The binder covered a patch of Coenzyme PQQ synthesis protein D, from the Terrabacteria group, where an exposed strand edge runs beside two helices. Hydrophobic side chains line the space between these elements, and charged and polar residues lie along the rim.

Target sequence: MKIKIKEGFLLRKVAGDHVVVPVGEAGKVFHGMIRLNDTGAFLWEQCRKETTKEQVLQAMAEKYEVDESVAADDLDRFLQQLRNAEILEETNE

Starting nanobody (VHH): QLQLVESGGGLVQAGGSMRLSCAASRNLPNPPYGWHRQAPGKQRELVAKIMHFMIIIADSVKGRFTISRDNTKNTVYLQMNSLKVEDTAVYYCAAHYAYSTYPYWGQGTQVTVSS

Computed backbone of the complex, before any changes:
């Protein structure tokens, strides 16, 4: 399964906060802004281009000193939050 | 068996402030919480959502409303500043437990902003 954040969401750092702003067509359907913590911003960047859970887990393992099962749980939680916000694209390979 | 209880609503003048509270009946490990509102004749809309990694704020309230949580009290808050008449609505608390697709809803609390 491949995953990607929908087009048109820009991540910027504003006054020490990670802020996502919808632009273009995304701004016409998503009427809000998103603030991310540091881990959320990292995971966002991993999902900005098409990827897989396995590739994101690899990136987490390279950046953090965490047990694999903890990283997998965190990633599943993050992806569910993207689904809840309706900004995640998921495709079967 | 999860119950959400909203409080803090009422009548306020335009330009004023109000804080809504939503207490969960159980200790939950950091679930997504949301505040939604429904004005007469309108569909229920998201106001703000707080999750482990992210906060979402609706454009209509950004810069004026702040969502926060106190995990020691299993309570989520909506701080509403610079209130406008168009903020008049029933405000509902929601929580997603255990990655469920169906949120649990509170009964709602009325906020009325007078000019």
């Amino acid at each position: 399964m491949k995953i990607k954040i929908k087009e048109g969401f820009l991540l910027r750092k504003v006054a020490g906060d990670h802020v996502v702003v919808p632009v273009g067509e995304a701004g016409k359907v998503f009427h809000g802004m998103i603030r991310l913590n540091d881990t959320g911003a990292f995971l966002w960047e991993q999902c900005r281009k098409e990827t897989t859970k396995e590739q994101v887990l690899q990136a987490m393992a390279e950046k953090y000193e965490v047990d694999e099962s903890v990283a997998a749980d965190d990633l599943d939680r993050f992806l569910q939050q993207l689904r809840n916000a309706e900004i995640l694209e998921e495709t079967n390979e | 068996q999860l119950q959400l209880v909203e409080s803090g609503g009422g009548l306020v003048q335009a330009g004023g402030s109000m804080r809504l509270s939503c207490a969960a009946s159980r200790n939950l490990p950091n679930p997504p919480y949301g505040w939604h509102r429904q004005a007469p004749g309108k569909q229920r809309e998201l106001v703000a959502k707080i999750m482990h990694f992210m906060i979402i704020i609706a454009d209509s309230v950004k810069g004026r409303f702040t969502i926060s949580r106190d995990n020691t009290k299993n309570t989520v808050y909506l701080q509403m500043n610079s209130l406008k008449v168009e903020d008049t609505a029933v405000y509902y608390c929601a929580a997603h437990y255990a990655y469920s697709t169906y949120p649990y809803w509170g009964q709602g609390t009325q906020v009325t902003v007078s000019s």

All structures and outcomes here were computed by a structure prediction model, and no binding was measured. Residues are numbered sequentially along each chain, not by an antibody scheme.

In the starting model, the binder's CDR2 paired with the target strand through backbone hydrogen bonds, while its F53 and M54 rested on the hydrophobic lining and Y99 of CDR3 reached the rim. Each round was built on and compared with the best design so far, called the reference.

## Round 1: M54W

M54 in CDR2 lay against target I34, L36, F78 and Q81. With M54W the design ranked far worse, and the model could not place the binder reliably. The rigid indole was probably too large for a space that had accepted flexible methionine.

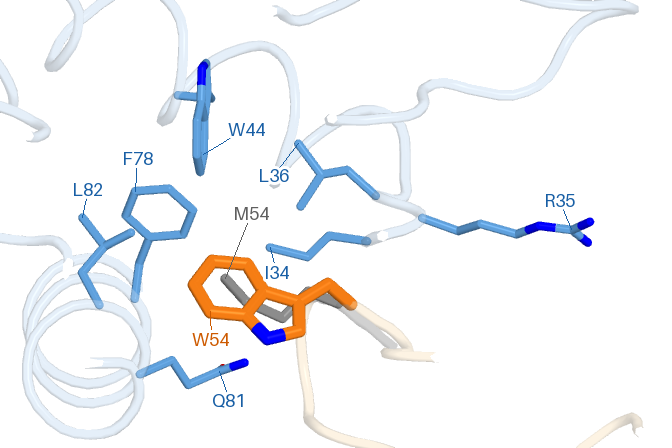
M54W near target I34, L36, F78 and Q81, with the old side chain in gray, the new one in orange and target residues in blue. In every panel, a dashed line is a polar contact in that particular model; the text counts only contacts that most of the models share.

## Round 2: H52Y+I57L+Y99E

Binder H52 touched target R77 and made a backbone hydrogen bond to N37, I57 paired with target M33, and Y99 leaned on target R77 and Q80. The combination ranked about level with the reference and was not kept. Y52 and L57 preserved the earlier contacts, while E99 had no lasting partner, suggesting that the tyrosine contributed little at this stage.

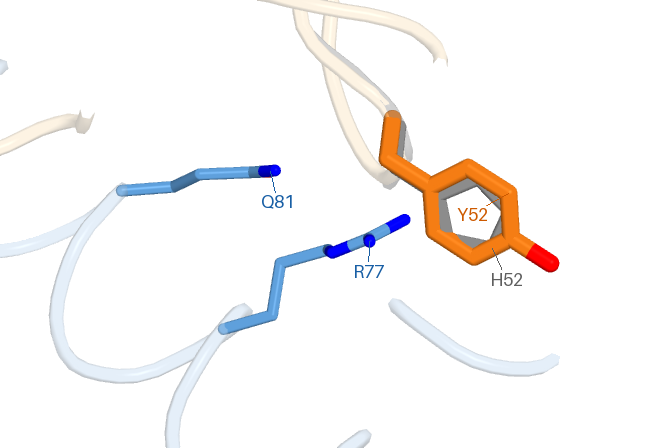
H52Y beside target R77 and Q81.

## Round 3: F53L

F53 in CDR2 contacted target T39, G40, L43, D74, R77, F78 and Q81, and its backbone bonded to N37 and Q81. F53L was predicted to diminish binding sharply. Leucine retained the N37 bond but reached only T39, G40 and F78, and a new hydrogen bond from binder H52 to target D74 did not compensate. The broader aromatic ring seemed necessary to fill the space between the helices.

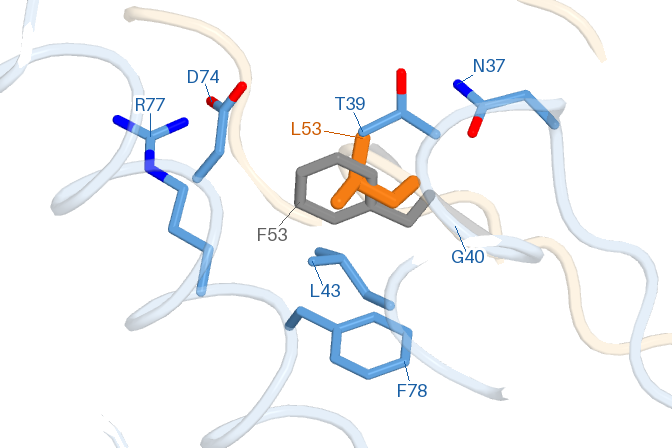
F53L among target T39, G40, L43, D74, R77 and F78.

## Round 4: I55Y

Binder I55 was paired with target R35, backbone to backbone. I55Y ranked far worse. The pairing survived, and tyrosine even added packing and a hydrogen bond to R35, so the contacts did not explain the loss. One possibility is that beta-branched isoleucine held the strand in a more suitable shape.

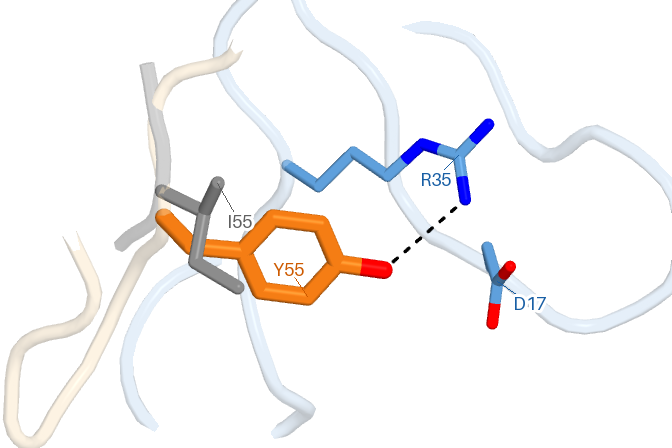
I55Y with target D17 and R35.

## Round 5: F53P

Proline replaced binder F53, whose ring sat between the target helices and whose backbone paired with target N37. The design ranked much worse, with no dependable binding arrangement. Proline lacks both the aromatic ring and a backbone amide hydrogen, so it probably disturbed packing and strand pairing together.

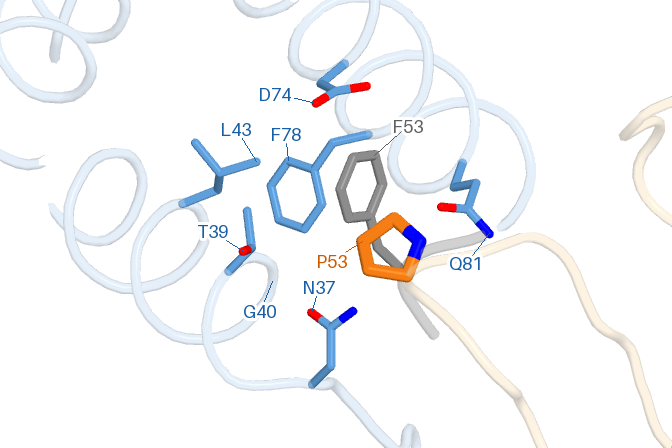
F53P near target N37, T39, G40 and F78.

## Round 6: I55S

Serine took the place of binder I55, the backbone partner of target R35. This was predicted to diminish binding, though less severely than tyrosine. The pairing again persisted, and binder D59 exchanged packing against target G32 for a hydrogen bond to its backbone. Serine's weaker preference for strands may have mattered, consistent with a shaping role for isoleucine.

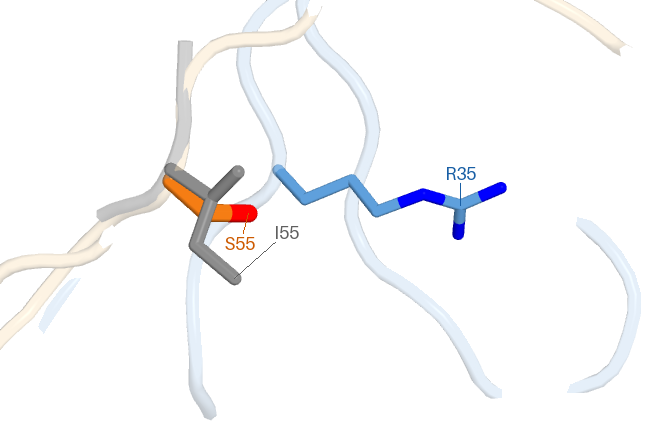
I55S beside target R35.

## Round 7: H52Y

H52Y now appeared alone, at the binder position that touched target R77 and bonded through the backbone to N37. The ranking hardly moved, and the starting design remained the reference. Tyrosine reproduced both interactions, so one ring apparently served as well as the other.

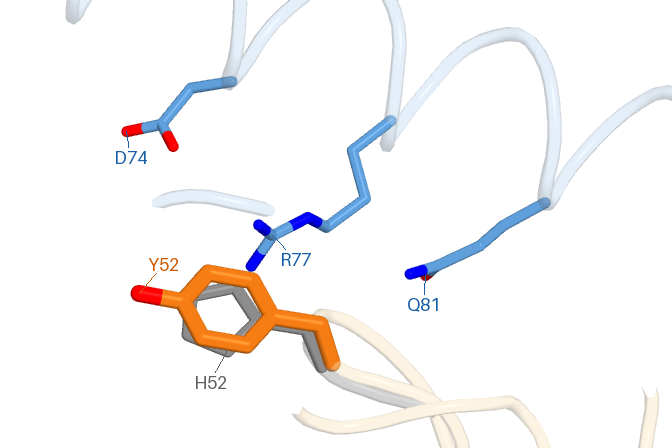
H52Y with target D74, R77 and Q81.

## Round 8: M51G

M51 in CDR2 rested against target Q81. M51G ranked better and became the reference. Glycine only grazed Q81, and binder F53 also lost its contacts there. In exchange, binder M54 reached target L82, H96 met target N84, and Y99 formed a hydrogen bond to target D73. Removing the side chain, or freeing the backbone, may have let the loops settle more comfortably against the helix.

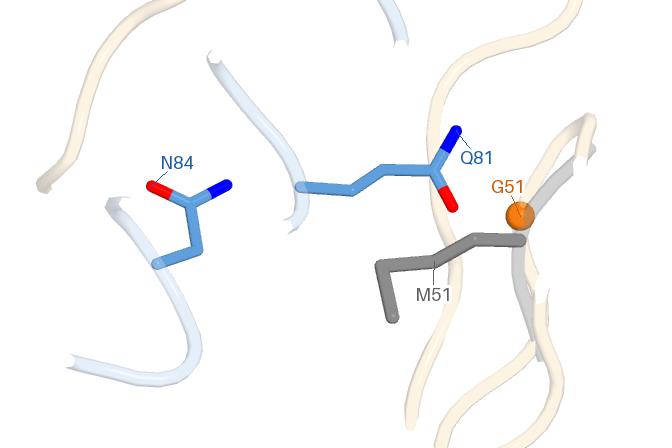
M51G near target Q81 and N84.

## Round 9: L28I+N30H+H52D

In CDR1, L28 had no persistent target contact and N30 only brushed target R77. Binder H52 by now both touched and hydrogen-bonded to that arginine. Together the substitutions were predicted to boost binding, and all were carried forward.

D52 formed a salt bridge with R77 while keeping the backbone bond to target N37, H30 lay against R77, and I28 stayed off the interface. Binder F53 also regained its backbone bond to target Q81. Charge pairing with the arginine is a plausible cause, but none of these substitutions was tested alone.

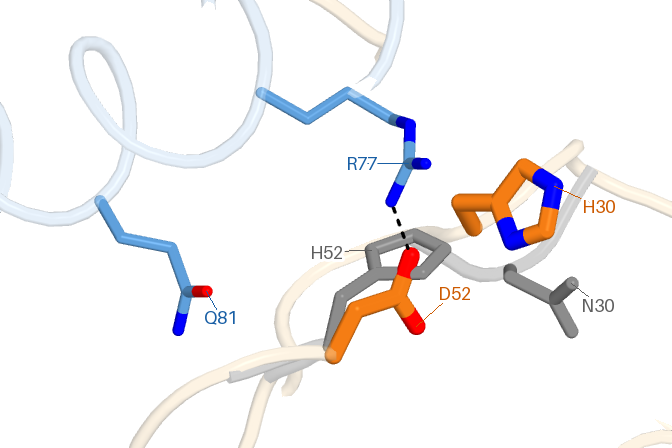
H52D and N30H with target R77 and Q81.

## Round 10: Y99F

Binder Y99 hydrogen-bonded to target D73 and touched D76. Y99F left predicted binding essentially unchanged and was not adopted. Without the hydroxyl the D73 bond disappeared, but the ring lay along target D76, R77 and Q80, which may have offset the loss. Binder F53 also drew away from target L43.

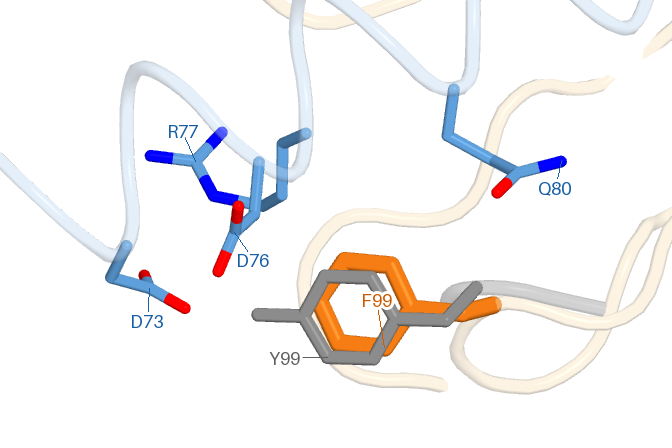
Y99F along target D73, D76, R77 and Q80.

## Round 11: I55G+I57V+Y99T

Binder I55 and I57 paired with target R35 and M33, while Y99 engaged target D73 and D76. This design ranked far worse than the reference. Strand pairing held and V57 added packing against M33, but T99 had no stable contact. Among other shifts, binder M54 lost target F78 while gaining a backbone bond to Q81. Given the earlier results at position 55, a strand loosened by glycine is a reasonable suspect, although its effect was not isolated.

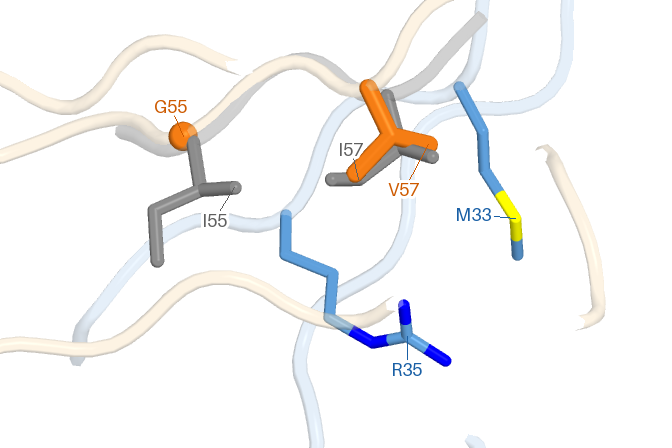
I57V and I55G opposite target M33 and R35.

## Round 12: M54Y+H96Q+S100H

Binder M54 nestled among target I34, L36, F78, Q81 and L82. In CDR3, H96 hydrogen-bonded to target N84, and S100 skimmed Q80 and N84. The set was predicted to diminish binding greatly. Y54 retained only Q81, Q96 scarcely reached N84, H100 had no lasting contact, and binder Y99 lost its bond to target D73. As with tryptophan, a bulky ring at position 54 probably fitted poorly, though the CDR3 substitutions may have contributed.

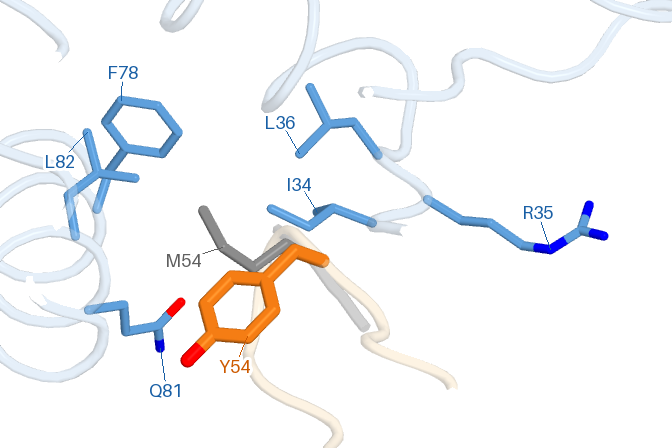
M54Y near target I34, L36, F78, Q81 and L82.

## Round 13: M54L+I57R+Y99F

Binder M54 occupied the hydrophobic recess, I57 paired with target M33, and Y99 bonded to target D73. The variant ranked much worse. L54 kept target I34, L36 and Q81 but missed F78 and L82. R57 maintained the pairing but put a positive charge near target R35, and F99 made only faint contact with target D76 and Q80. Since Y99F alone had been neutral, poorer filling of the recess, charge repulsion or both were the likelier causes.

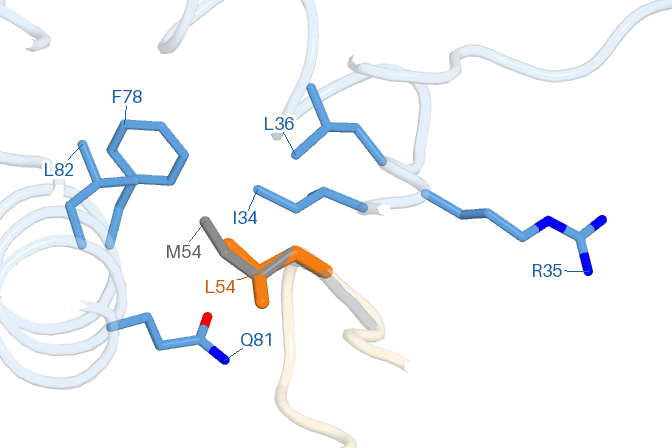
M54L with target I34, L36, F78, Q81 and L82.

## Round 14: A98P

A98 in CDR3 had no consistent contact with the target. A98P ranked about the same, so the reference stood. Proline likewise stayed clear of the target, and the loop appeared to tolerate it. Binder F53 lost touch with target L43 at no evident cost.

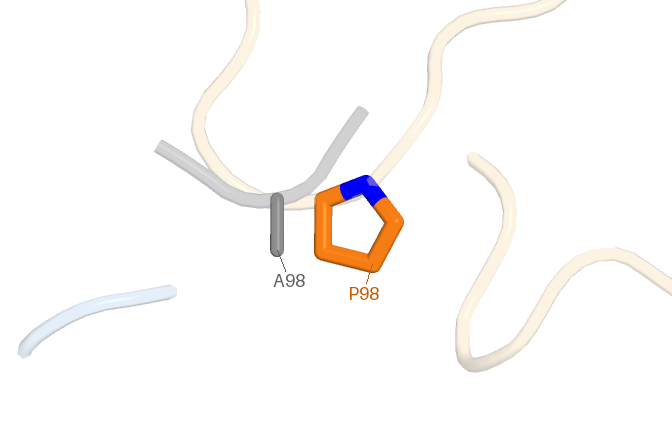
A98P, with no target residue close enough to be drawn.

## Round 15: P32V

P32 in CDR1 made only glancing contact with target N84. P32V was predicted to boost binding and joined the reference. Valine itself merely brushed target Q81, but binder A98 now met target R77, and Y99 added a hydrogen bond to the backbone of target D73. Meanwhile, binder K49 lost its bond to target N84, and F53 lost its L43 contact and Q81 bond. The benefit was probably indirect, with the change in CDR1 allowing CDR3 to shift.

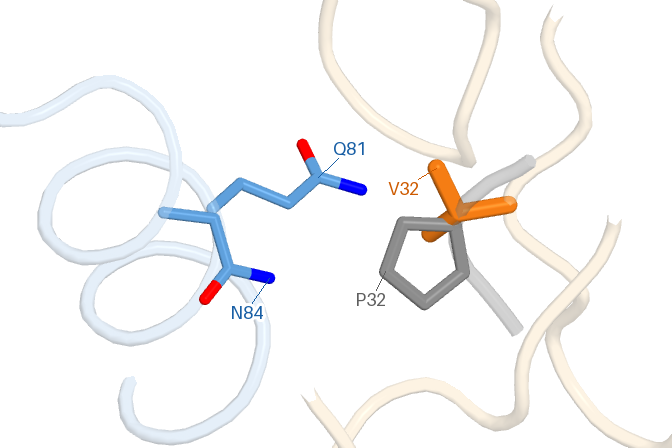
P32V near target Q81 and N84.

## Round 16: P29R+D52E+Y99F

Binder P29 had no regular target contact, D52 formed the salt bridge to target R77, and Y99 bonded to target D73 while touching D76 and R77. The combination ranked on a par with the reference and was not retained. R29 found no partner, E52 kept the salt bridge but approached the like-charged target D74, and F99 lay along target D76, R77 and Q80 without the D73 bonds. Small gains and losses may have cancelled.

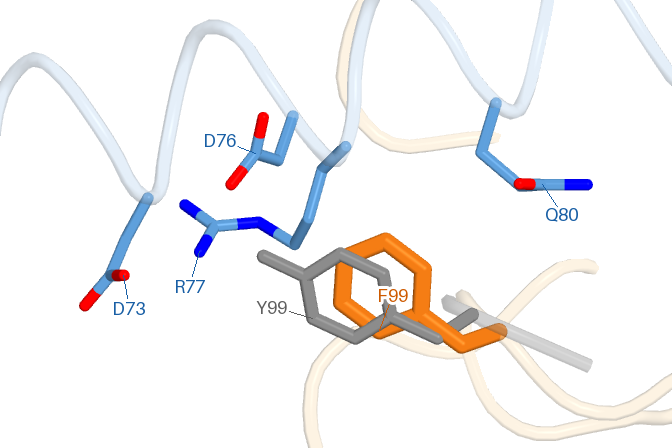
Y99F beside target D73, D76, R77 and Q80.

## What the target asks of a binder

The best design came from round 15 and carried L28I+N30H+P32V+M51G+H52D. It ranked far better than the start, and its interface was predicted with confidence.

Final sequence: QLQLVESGGGLVQAGGSMRLSCAASRNIPHPVYGWHRQAPGKQRELVAKIGDFMIIIADSVKGRFTISRDNTKNTVYLQMNSLKVEDTAVYYCAAHYAYSTYPYWGQGTQVTVSS

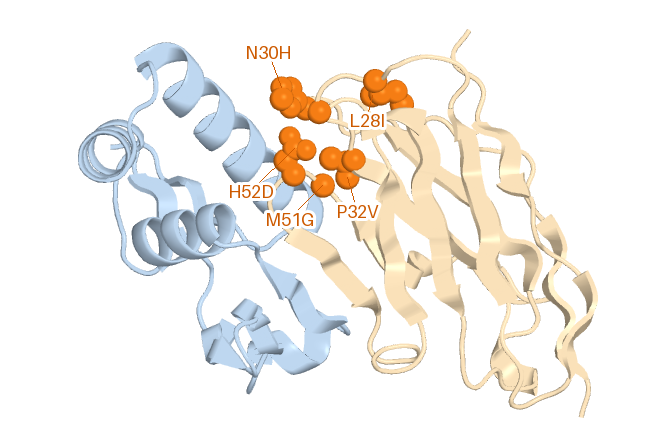
The whole final complex, with the target in pale blue, the binder in pale orange and side chains that differ from the start as orange spheres.

The predictions favor a binder whose backbone follows the target's strand edge, with positions 53, 55, 57 and 59 pairing with target N37, R35, M33 and H31. On that scaffold they favor phenylalanine at 53, between the helices, and flexible methionine at 54, against target I34, L36 and F78. Isoleucine is preferred at 55, even though its contact runs through the backbone.

Around this core, the models favor glycine at binder position 51, valine over proline at 32, and an acidic residue at 52 facing target R77, with histidine at 30 alongside, although these last two were introduced only as part of a group. Tyrosine and phenylalanine at 99 serve about equally on the helical rim.

The predictions argue against leucine or proline at binder position 53, large aromatic rings at 54, and tyrosine or serine at 55. Leucine at 54, glycine at 55 and a positive charge at 57 near target R35 also look unfavorable, though that evidence came only from combined substitutions.